Q: The target is a four-helix bundle copper-binding protein from Nitrospirota: MSTSVQSVDQHRLDCIQACLDCARICNTCGDDMIGIDMSEDEEAQELMTRCIRLCRDCSDICLLAAQWMGRTSAFAVRLCAFCVEMCELCAGVCEQHAPHHAMCGDCAKECRRCAELCHKMVLESVPPSTGGTA

The starting minibinder is: GRRRRRRRRRLQEEDDAELARIEALLEQMEEFREDMEEAMAEIKQNSTPFSPDELEQLADFEEVKEAFDRKGDTFEEIRDQIMERKRRRRG

The two are predicted to dock like this:
Amino acid sequence: MSTSVQSVDQHRLDCIQACLDCARICNTCGDDMIGIDMSEDEEAQELMTRCIRLCRDCSDICLLAAQWMGRTSAFAVRLCAFCVEMCELCAGVCEQHAPHHAMCGDCAKECRRCAELCHKMVLESVPPSTGGTA
Amino acid sequence: GRRRRRRRRRLQEEDDAELARIEALLEQMEEFREDMEEAMAEIKQNSTPFSPDELEQLADFEEVKEAFDRKGDTFEEIRDQIMERKRRRRG
């Protein structure tokens, strides 16, 4: 075994931590938005509600991904691919609220970082071509 | 006036991007479900009795399937809400 094997294992651990961090801030962000009344701006209220729901869903998916990576499930990488899309969706919606809610800005940054690490998990799992010499 | 029009146009473009990402998520979920069902079928066809590893894999598949079913319902609901809002804006 070589240091490259240790680096792959460390990347998995880093991704697990990023997912846990993302889940935590998504829960905090979603909770902070509950009860904010924007009823005089119907479109803003709809976007707020959608952001809250996406934060909850993103947290759930990130926690599942961390759990599956921790068990070295054969399907953890595919869940990471889904996590990339989920985190990017959540980040995009949270950024719409960041000018008025600083926590949403922090949440978006953590979601994009988590998506980056999950994407690296996906890229590193793709086998090399059929050359066989490696 | 002009500021409200630019804000509305920006929101519509963000809805389009959000819709496209939701559609990609739903497609990935369907592909994942098909892969899991194929793997489960292969285990059930080739093994009796199931090994401990096979039992764990089957349990993992059921857990993910349940979680994806719940999230898929949510994403479809959000998609429908975005599409209905876009329809109202045009009509």
């Amino acid at each position: 075994m070589s240091t490259s094997v240790q680096s792959v294992d460390q990347h998995r651990l880093d991704c697990i931590q990023a997912c846990l961090d993302c889940a935590r801030i998504c829960n905090t962000c979603g909770d902070d938005m509950i009860g904010i009344d924007m009823s005089e701006d119907e479109e803003a209220q709809e976007l707020m509600t959608r952001c809250i729901r996406l934060c909850r869903d993103c947290s759930d998916i990130c926690l599942l991904a961390a759990q599956w990576m921790g068990r070295t499930s054969a399907f953890a990488v595919r869940l990471c691919a889904f996590c990339v899309e989920m985190c990017e969706l959540c980040a995009g919606v949270c950024e719409q609220h960041a000018p008025h809610h600083a926590m949403c800005g922090d949440c978006a940054k953590e979601c994009r970082r988590c998506a980056e690490l999950c994407h690296k998990m996906v890229l590193e799992s793709v086998p090399p071509s059929t050359g066989g010499t490696a | 006036g002009r500021r409200r029009r630019r804000r509305r146009r920006r929101l519509q473009e963000e809805d389009d991007a959000e819709l496209a990402r939701i559609e990609a998520l739903l497609e990935q979920m369907e592909e994942f479900r098909e892969d899991m069902e194929e793997a489960m079928a292969e285990i059930k066809q080739n093994s009796t009795p199931f090994s401990p590893d096979e039992l764990e894999q089957l349990a993992d598949f059921e857990e993910v399937k349940e979680a994806f079913d719940r999230k898929g319902d949510t994403f479809e609901e959000i998609r429908d809400q975005i599409m209905e809002r876009k329809r109202r804006r045009r009509g």

Where is the site?

A: On the target's helices, where hydrophobic residues, including Leu54, Ile61, Leu64, Trp68, Phe75, Phe82 and Met86, lie among charged ones such as Arg50, Arg53, Asp57 and Glu85. Every structure and effect on binding here is computed, not measured. Substitutions are in the binder; the residues they touch are the target's.

Q: The start has no reliable pose, so no contacts to cite. Is Glu18Phe/Gln81Leu/Ile82Val stronger, weaker or unchanged?

A: Predicted weaker. It finds no dependable pose either, so contacts cannot say why. The start remains the working design.

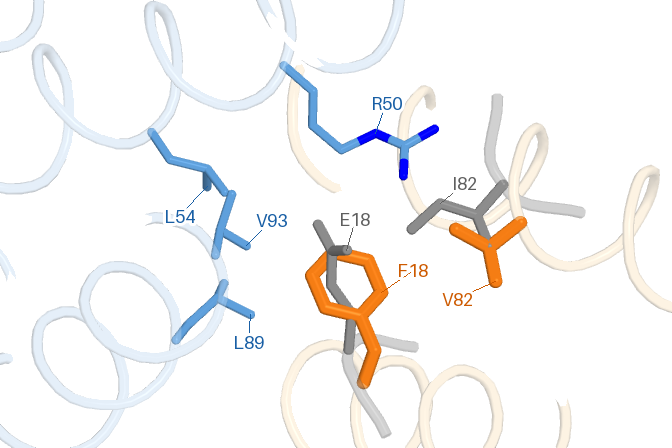
Glu18Phe and Ile82Val near target Arg50, Leu54, Leu89 and Val93, with old side chains gray, new ones orange and target residues blue. In every panel, a dashed line is a polar contact in that particular model; the text counts only contacts that most of the models share.

Q: What is the net effect of Thr74Asn/Ile78Phe, in helix 2 of that same unplaced binder?

A: A large predicted gain, making this the working design. Asn74 hydrogen-bonds to target Arg53 and Asp57, while Phe78 rests against Arg50, Arg53 and Leu54. A ring lying along arginine stems, beside a polar anchor, plausibly settles the pose.

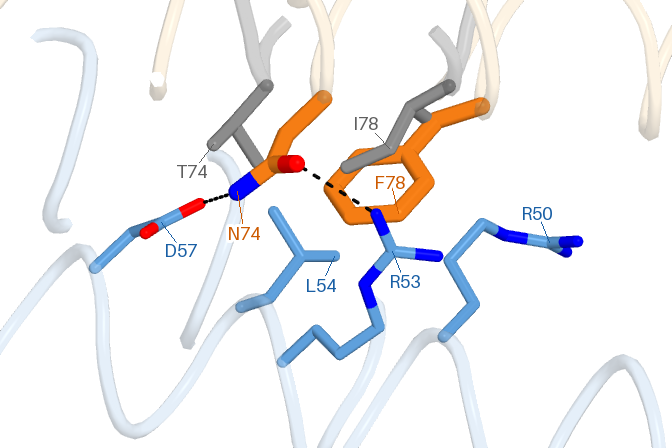
Thr74Asn and Ile78Phe with target Arg50, Arg53, Leu54 and Asp57.

Q: Binder Asp60 touches target Trp68, Arg71 and Ser73; Phe78 covers Arg50, Arg53 and Leu54. Should I prioritize Asp60Tyr/Phe78Ile?

A: No, predicted binding falls sharply. Tyr60 trades a salt bridge with target Arg71 for a hydrogen bond, and Ile78 misses Arg53. Either could contribute.

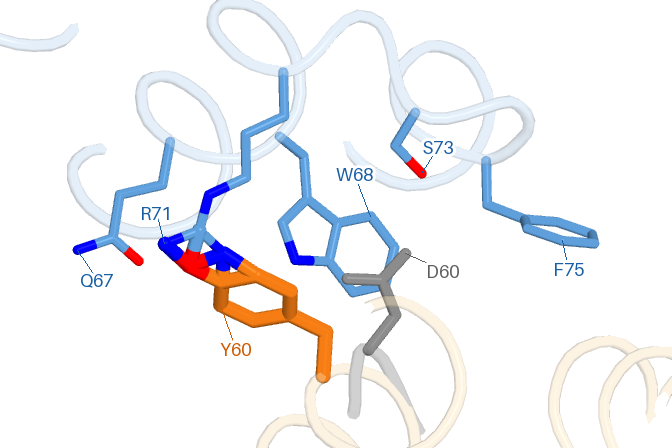
Asp60Tyr with target Trp68, Arg71 and Ser73.

Q: Binder Glu14 touches target Gln96, Val64 touches Trp68, and Leu25 nestles among Phe82, Glu85, Met86 and Leu89. Does Glu14Leu/Leu25Ala/Val64Ile make binding less effective?

A: Yes, far less in the prediction. Leu14 and Ile64 keep their partners, but Ala25 only grazes target Phe82 and Glu85, probably leaving a hydrophobic gap.

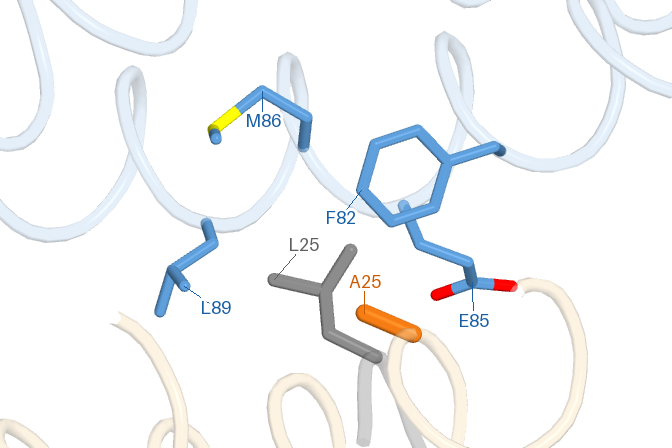
Leu25Ala with target Phe82, Glu85, Met86 and Leu89.

Q: Binder Gln28 meets target Phe82; Glu63 meets Leu64, Trp68 and Arg71; Phe78 is as before. Can Gln28Asn/Glu63Tyr/Phe78Asp out-bind the working design?

A: No, it is predicted to tie and is not kept. Tyr63 retains only target Leu64, and Asp78 only Arg50. New hydrogen bonds from Asn28 to target Arg78 may compensate.

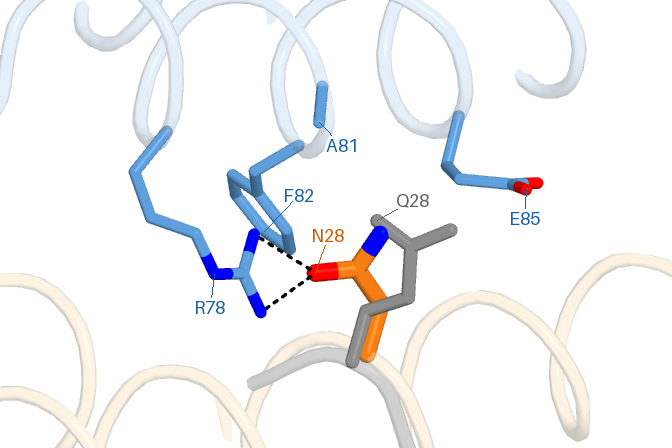
Gln28Asn with target Arg78, Phe82 and Glu85.

Q: Binder Glu14 touches target Gln96, Arg21 salt-bridges Glu85 and Glu88, and Ile82 brushes Arg50. Is Glu14Ile/Arg21Lys/Ile82Pro expected to enhance or reduce affinity?

A: Expected to reduce it greatly, leaving no reliable pose. Proline may disrupt helix 2, and lysine may bridge the glutamates less well.

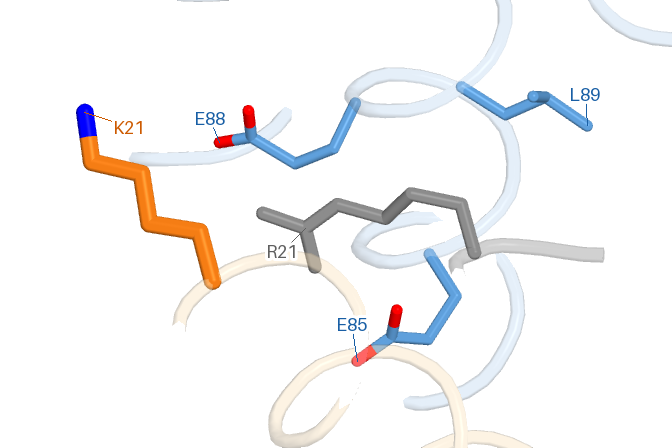
Arg21Lys, overlaid on the earlier pose, with target Glu85, Glu88 and Leu89.

Q: Binder Asp60 pairs with target Arg71, Asn74 bonds to Arg53 and Asp57, and Ile82 brushes Arg50. How would you sort Asp60Arg/Asn74Leu/Ile82Asn?

A: As much weaker in the prediction, with no settled pose. Arg60 could repel target Arg71, and leucine cannot make asparagine's side-chain hydrogen bonds.

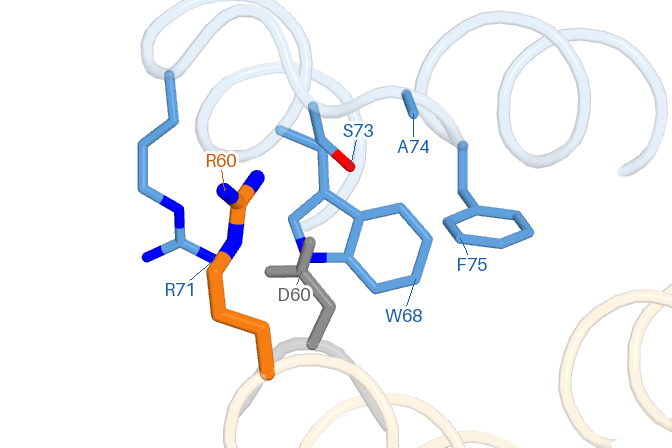
Asp60Arg with target Trp68, Arg71 and Ser73.

Q: Binder Gln28 touches target Phe82, Val64 touches Trp68, and Ala67 scarcely reaches Leu64. What is the net effect of Gln28Leu/Val64Met/Ala67Phe?

A: A predicted gain; this becomes the working design. Leu28 lies against target Phe82 and Glu85, Met64 keeps Trp68, and Phe67 spans Asp60, Ile61 and Leu64. Together they likely bury more hydrophobic surface.

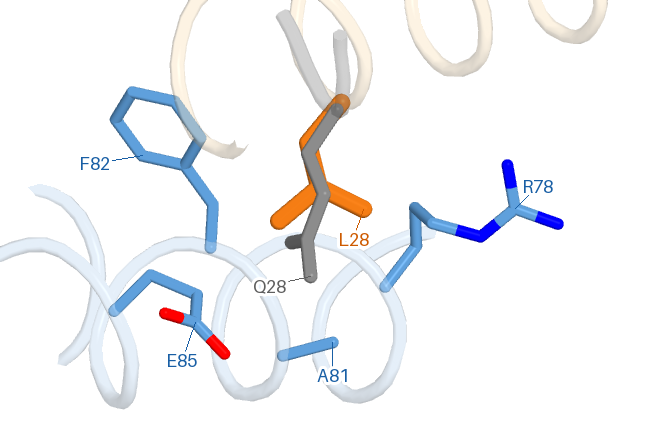
Gln28Leu with target Phe82 and Glu85.

Q: Binder Phe32 contacts target Trp68, Phe75, Arg78 and Leu79; Phe68 contacts Phe82; Ile82 contacts Arg50. Is Phe32Val/Phe68Leu/Ile82Gln worth prioritizing?

A: No, predicted binding falls. Leu68 keeps target Phe82 and Gln82 hydrogen-bonds to Arg50, but Val32 reaches only Arg78 and Phe82. Valine may be too short here.

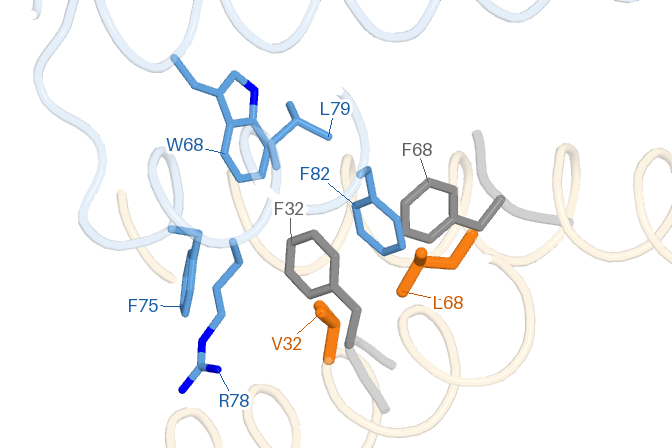
Phe32Val and Phe68Leu with target Trp68, Phe75, Arg78, Leu79 and Phe82.

Q: Binder Leu25 sits in the target's Phe82 patch, Ala39 touches Phe75, and Glu63 reaches Leu64, Trp68 and Arg71. Is Leu25Ala/Ala39Ser/Glu63Asp less effective?

A: Yes, according to the prediction. Ala25 and Ser39 make only glancing contact, and Asp63 nothing steady. Both mutants with Ala25 lose ground, suggesting this position needs bulk.

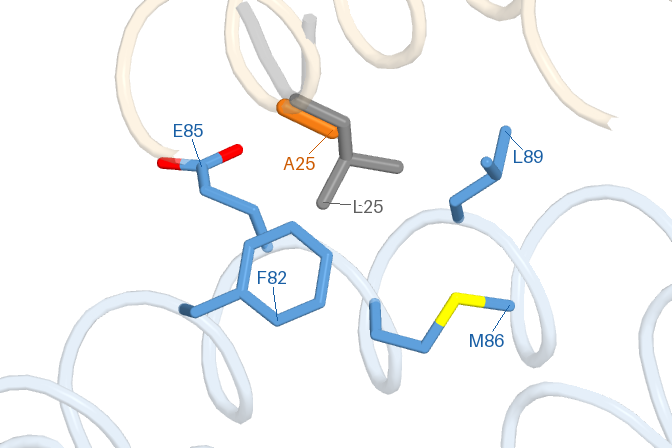
Leu25Ala beside target Phe82, Glu85, Met86 and Leu89.

Q: Binder Glu18 salt-bridges target Arg50 and touches Val93, Met29 touches Phe82, and Glu63 is as before. Can Glu18Asp/Met29Val/Glu63Tyr out-bind the working design?

A: No, it is predicted to fall short. Asp18 keeps its bridge and Val29 keeps target Phe82, but Tyr63 has no steady partner. That loss may matter, although Tyr63 also appeared in a tie.

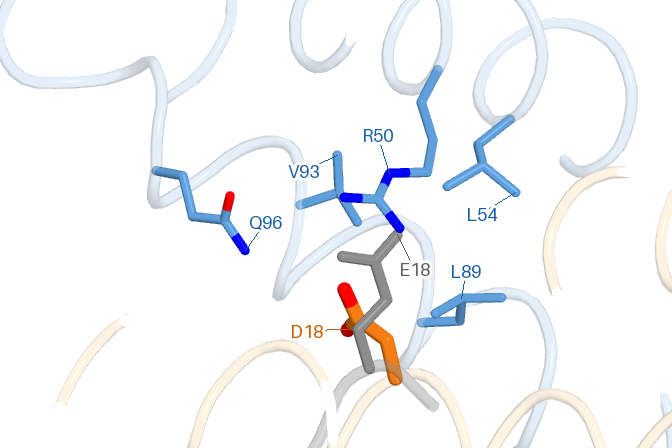
Glu18Asp with target Arg50, Leu89 and Val93.

Q: Binder Phe32 lies by target Trp68, Phe75, Arg78 and Leu79; Asp35 salt-bridges Arg78, and Asp60 bridges Arg71. Should Phe32Leu/Asp35Ala/Asp60Tyr enhance or reduce affinity?

A: It is expected to enhance it and becomes the working design. Leu32 keeps those partners except Leu79, Ala35 fits against target Phe75 and Arg78, and Tyr60 hydrogen-bonds to Trp68 and Arg71. Closer packing may outweigh the lost bridges. Tyr60's earlier setback could therefore reflect the accompanying Phe78Ile, or the different background.

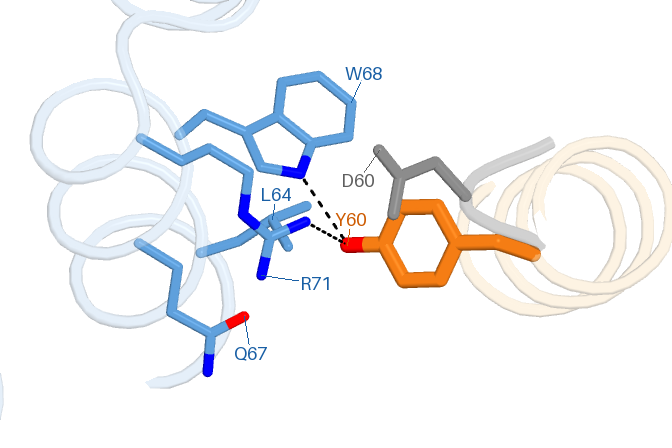
Asp60Tyr, with the old binder overlaid on the new pose, beside target Trp68 and Arg71.

Q: Binder Glu18 pairs with target Arg50, Arg85 touches Glu43 near Arg50, and Arg88 pairs with Glu46. Is Glu18Gln/Arg85Met/Arg88Lys stronger, weaker or unchanged?

A: No predicted change, so it is not kept. Gln18 loses its bridge, Met85 removes a like-charge pairing and touches target Leu47, and Lys88 switches to Glu42. These effects may cancel.

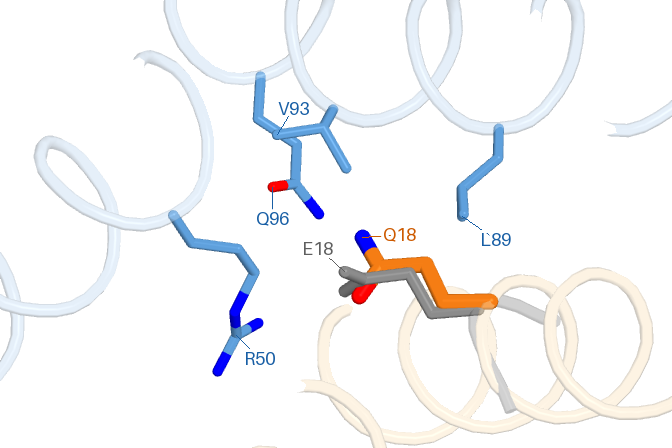
Glu18Gln with target Arg50, Leu89 and Val93.

Q: Binder Leu32 meets target Trp68, Phe75 and Arg78, while Phe78 and Ile82 share Arg50. What is the net effect of Leu32Tyr/Phe78Gln/Ile82Gln?

A: A large predicted loss, with no trustworthy pose. Tyrosine may crowd its pocket, while the glutamines remove hydrophobic cover from helix 2.

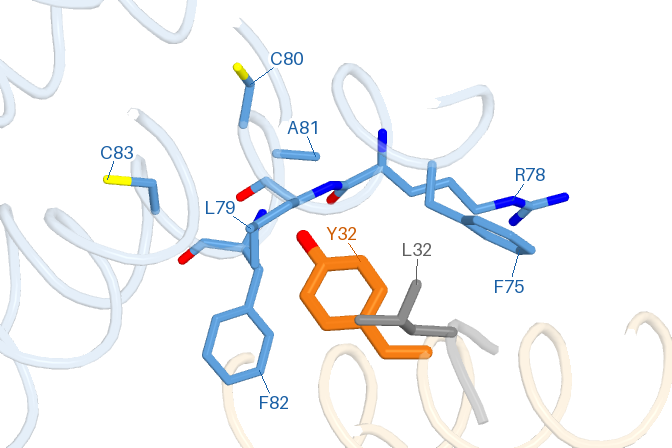
Leu32Tyr, overlaid on the earlier pose, with target Phe75, Arg78, Leu79 and Phe82.

Q: Binder Glu18 bridges to target Arg50, and Met29 touches Phe82. Should I prioritize Glu18Gln/Met29Leu?

A: No particular reason; predicted binding is about the same, and the working design stays. Leu29 keeps target Phe82. Gln18 again loses the bridge, which seems dispensable.

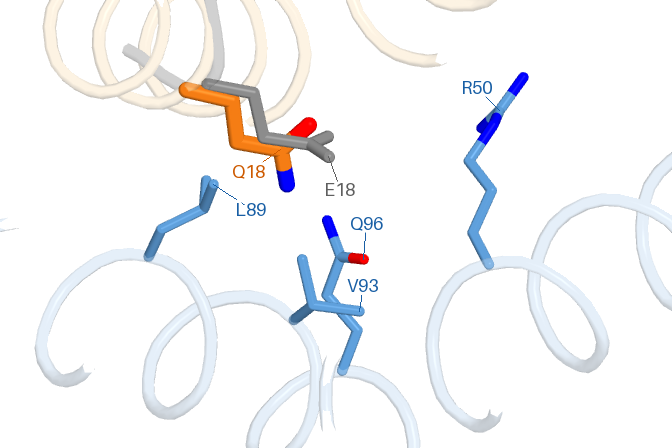
Glu18Gln beside target Arg50, Leu89, Val93 and Gln96.

Q: Binder Ala39 skims target Phe75, and the binder's own Phe75 contacts target Phe82 and Met86. Does Ala39Val/Phe75Asp make binding less effective?

A: Yes, it is predicted to. Val39 sits more snugly against target Phe75, but Asp75 gives up the hydrophobic contacts and approaches target Asp57, probably causing repulsion.

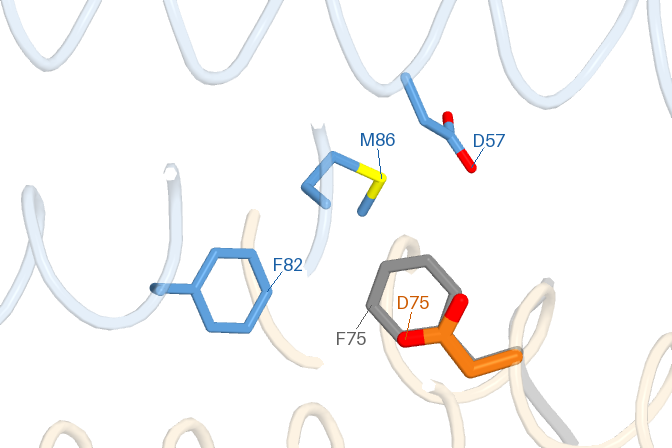
Phe75Asp with target Asp57, Phe82 and Met86.

Q: Binder Asp16 has no steady partner, and Phe61 touches target Phe75. Can Asp16Asn/Phe61Leu out-bind the working design?

A: No, a predicted tie, so it is not kept. Asn16 stays unengaged and Leu61 keeps target Phe75, suggesting a ring is unnecessary there.

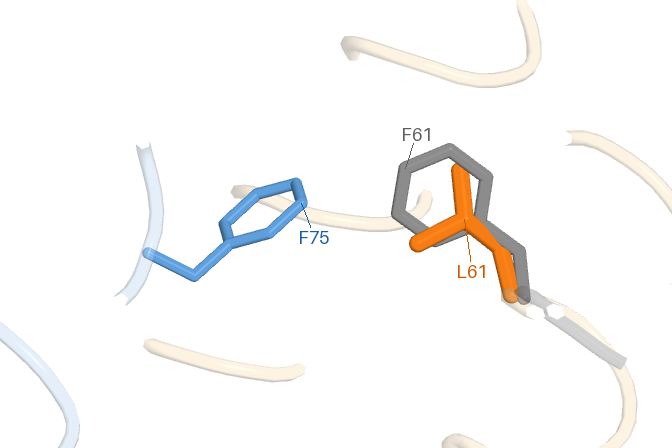
Phe61Leu with target Phe75.

Q: Which design is best overall?

A: The one carrying Gln28Leu/Phe32Leu/Asp35Ala/Asp60Tyr/Val64Met/Ala67Phe/Thr74Asn/Ile78Phe, with a confident modelled interface and far better predicted binding than the start: GRRRRRRRRRLQEEDDAELARIEALLELMEELREAMEEAMAEIKQNSTPFSPDELEQLAYFEEMKEFFDRKGDNFEEFRDQIMERKRRRRG

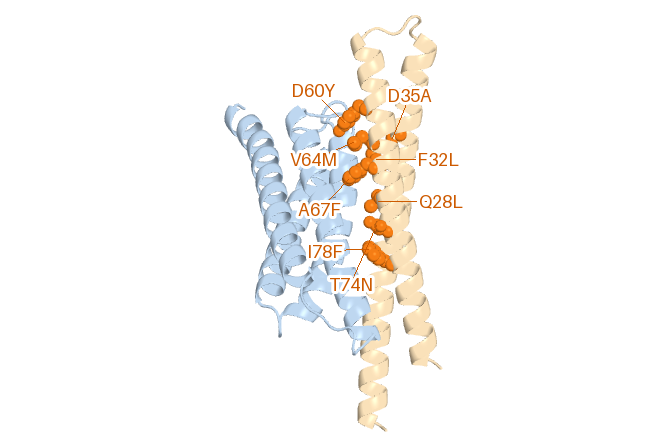
The final complex, target pale blue and binder pale orange, with side chains differing from the start as orange spheres.

Q: What does this target want from a binder?

A: The predictions favor a hydrophobic center with polar edges, though substitutions came in groups, so individual roles are inferred. On binder helix 1, Leu25, Leu28 and Met29 cover target Phe82, while Leu32 and a small Ala35 fit against Phe75 and Arg78. On helix 2, binder Tyr60 and Met64 engage target Trp68, Phe67 covers Ile61 and Leu64, and Phe68 and Phe75 meet Phe82.

At the edges, the predictions favor binder Arg21 by target Glu85, Asn74 bonding to Arg53 and Asp57, and Phe78 across Arg50, Arg53 and Leu54, although one mutant tied without that ring. They disfavor mutants that shrink binder position 25, put valine or tyrosine at 32, place proline in helix 2, or bring like charges toward target Arg71 or Asp57.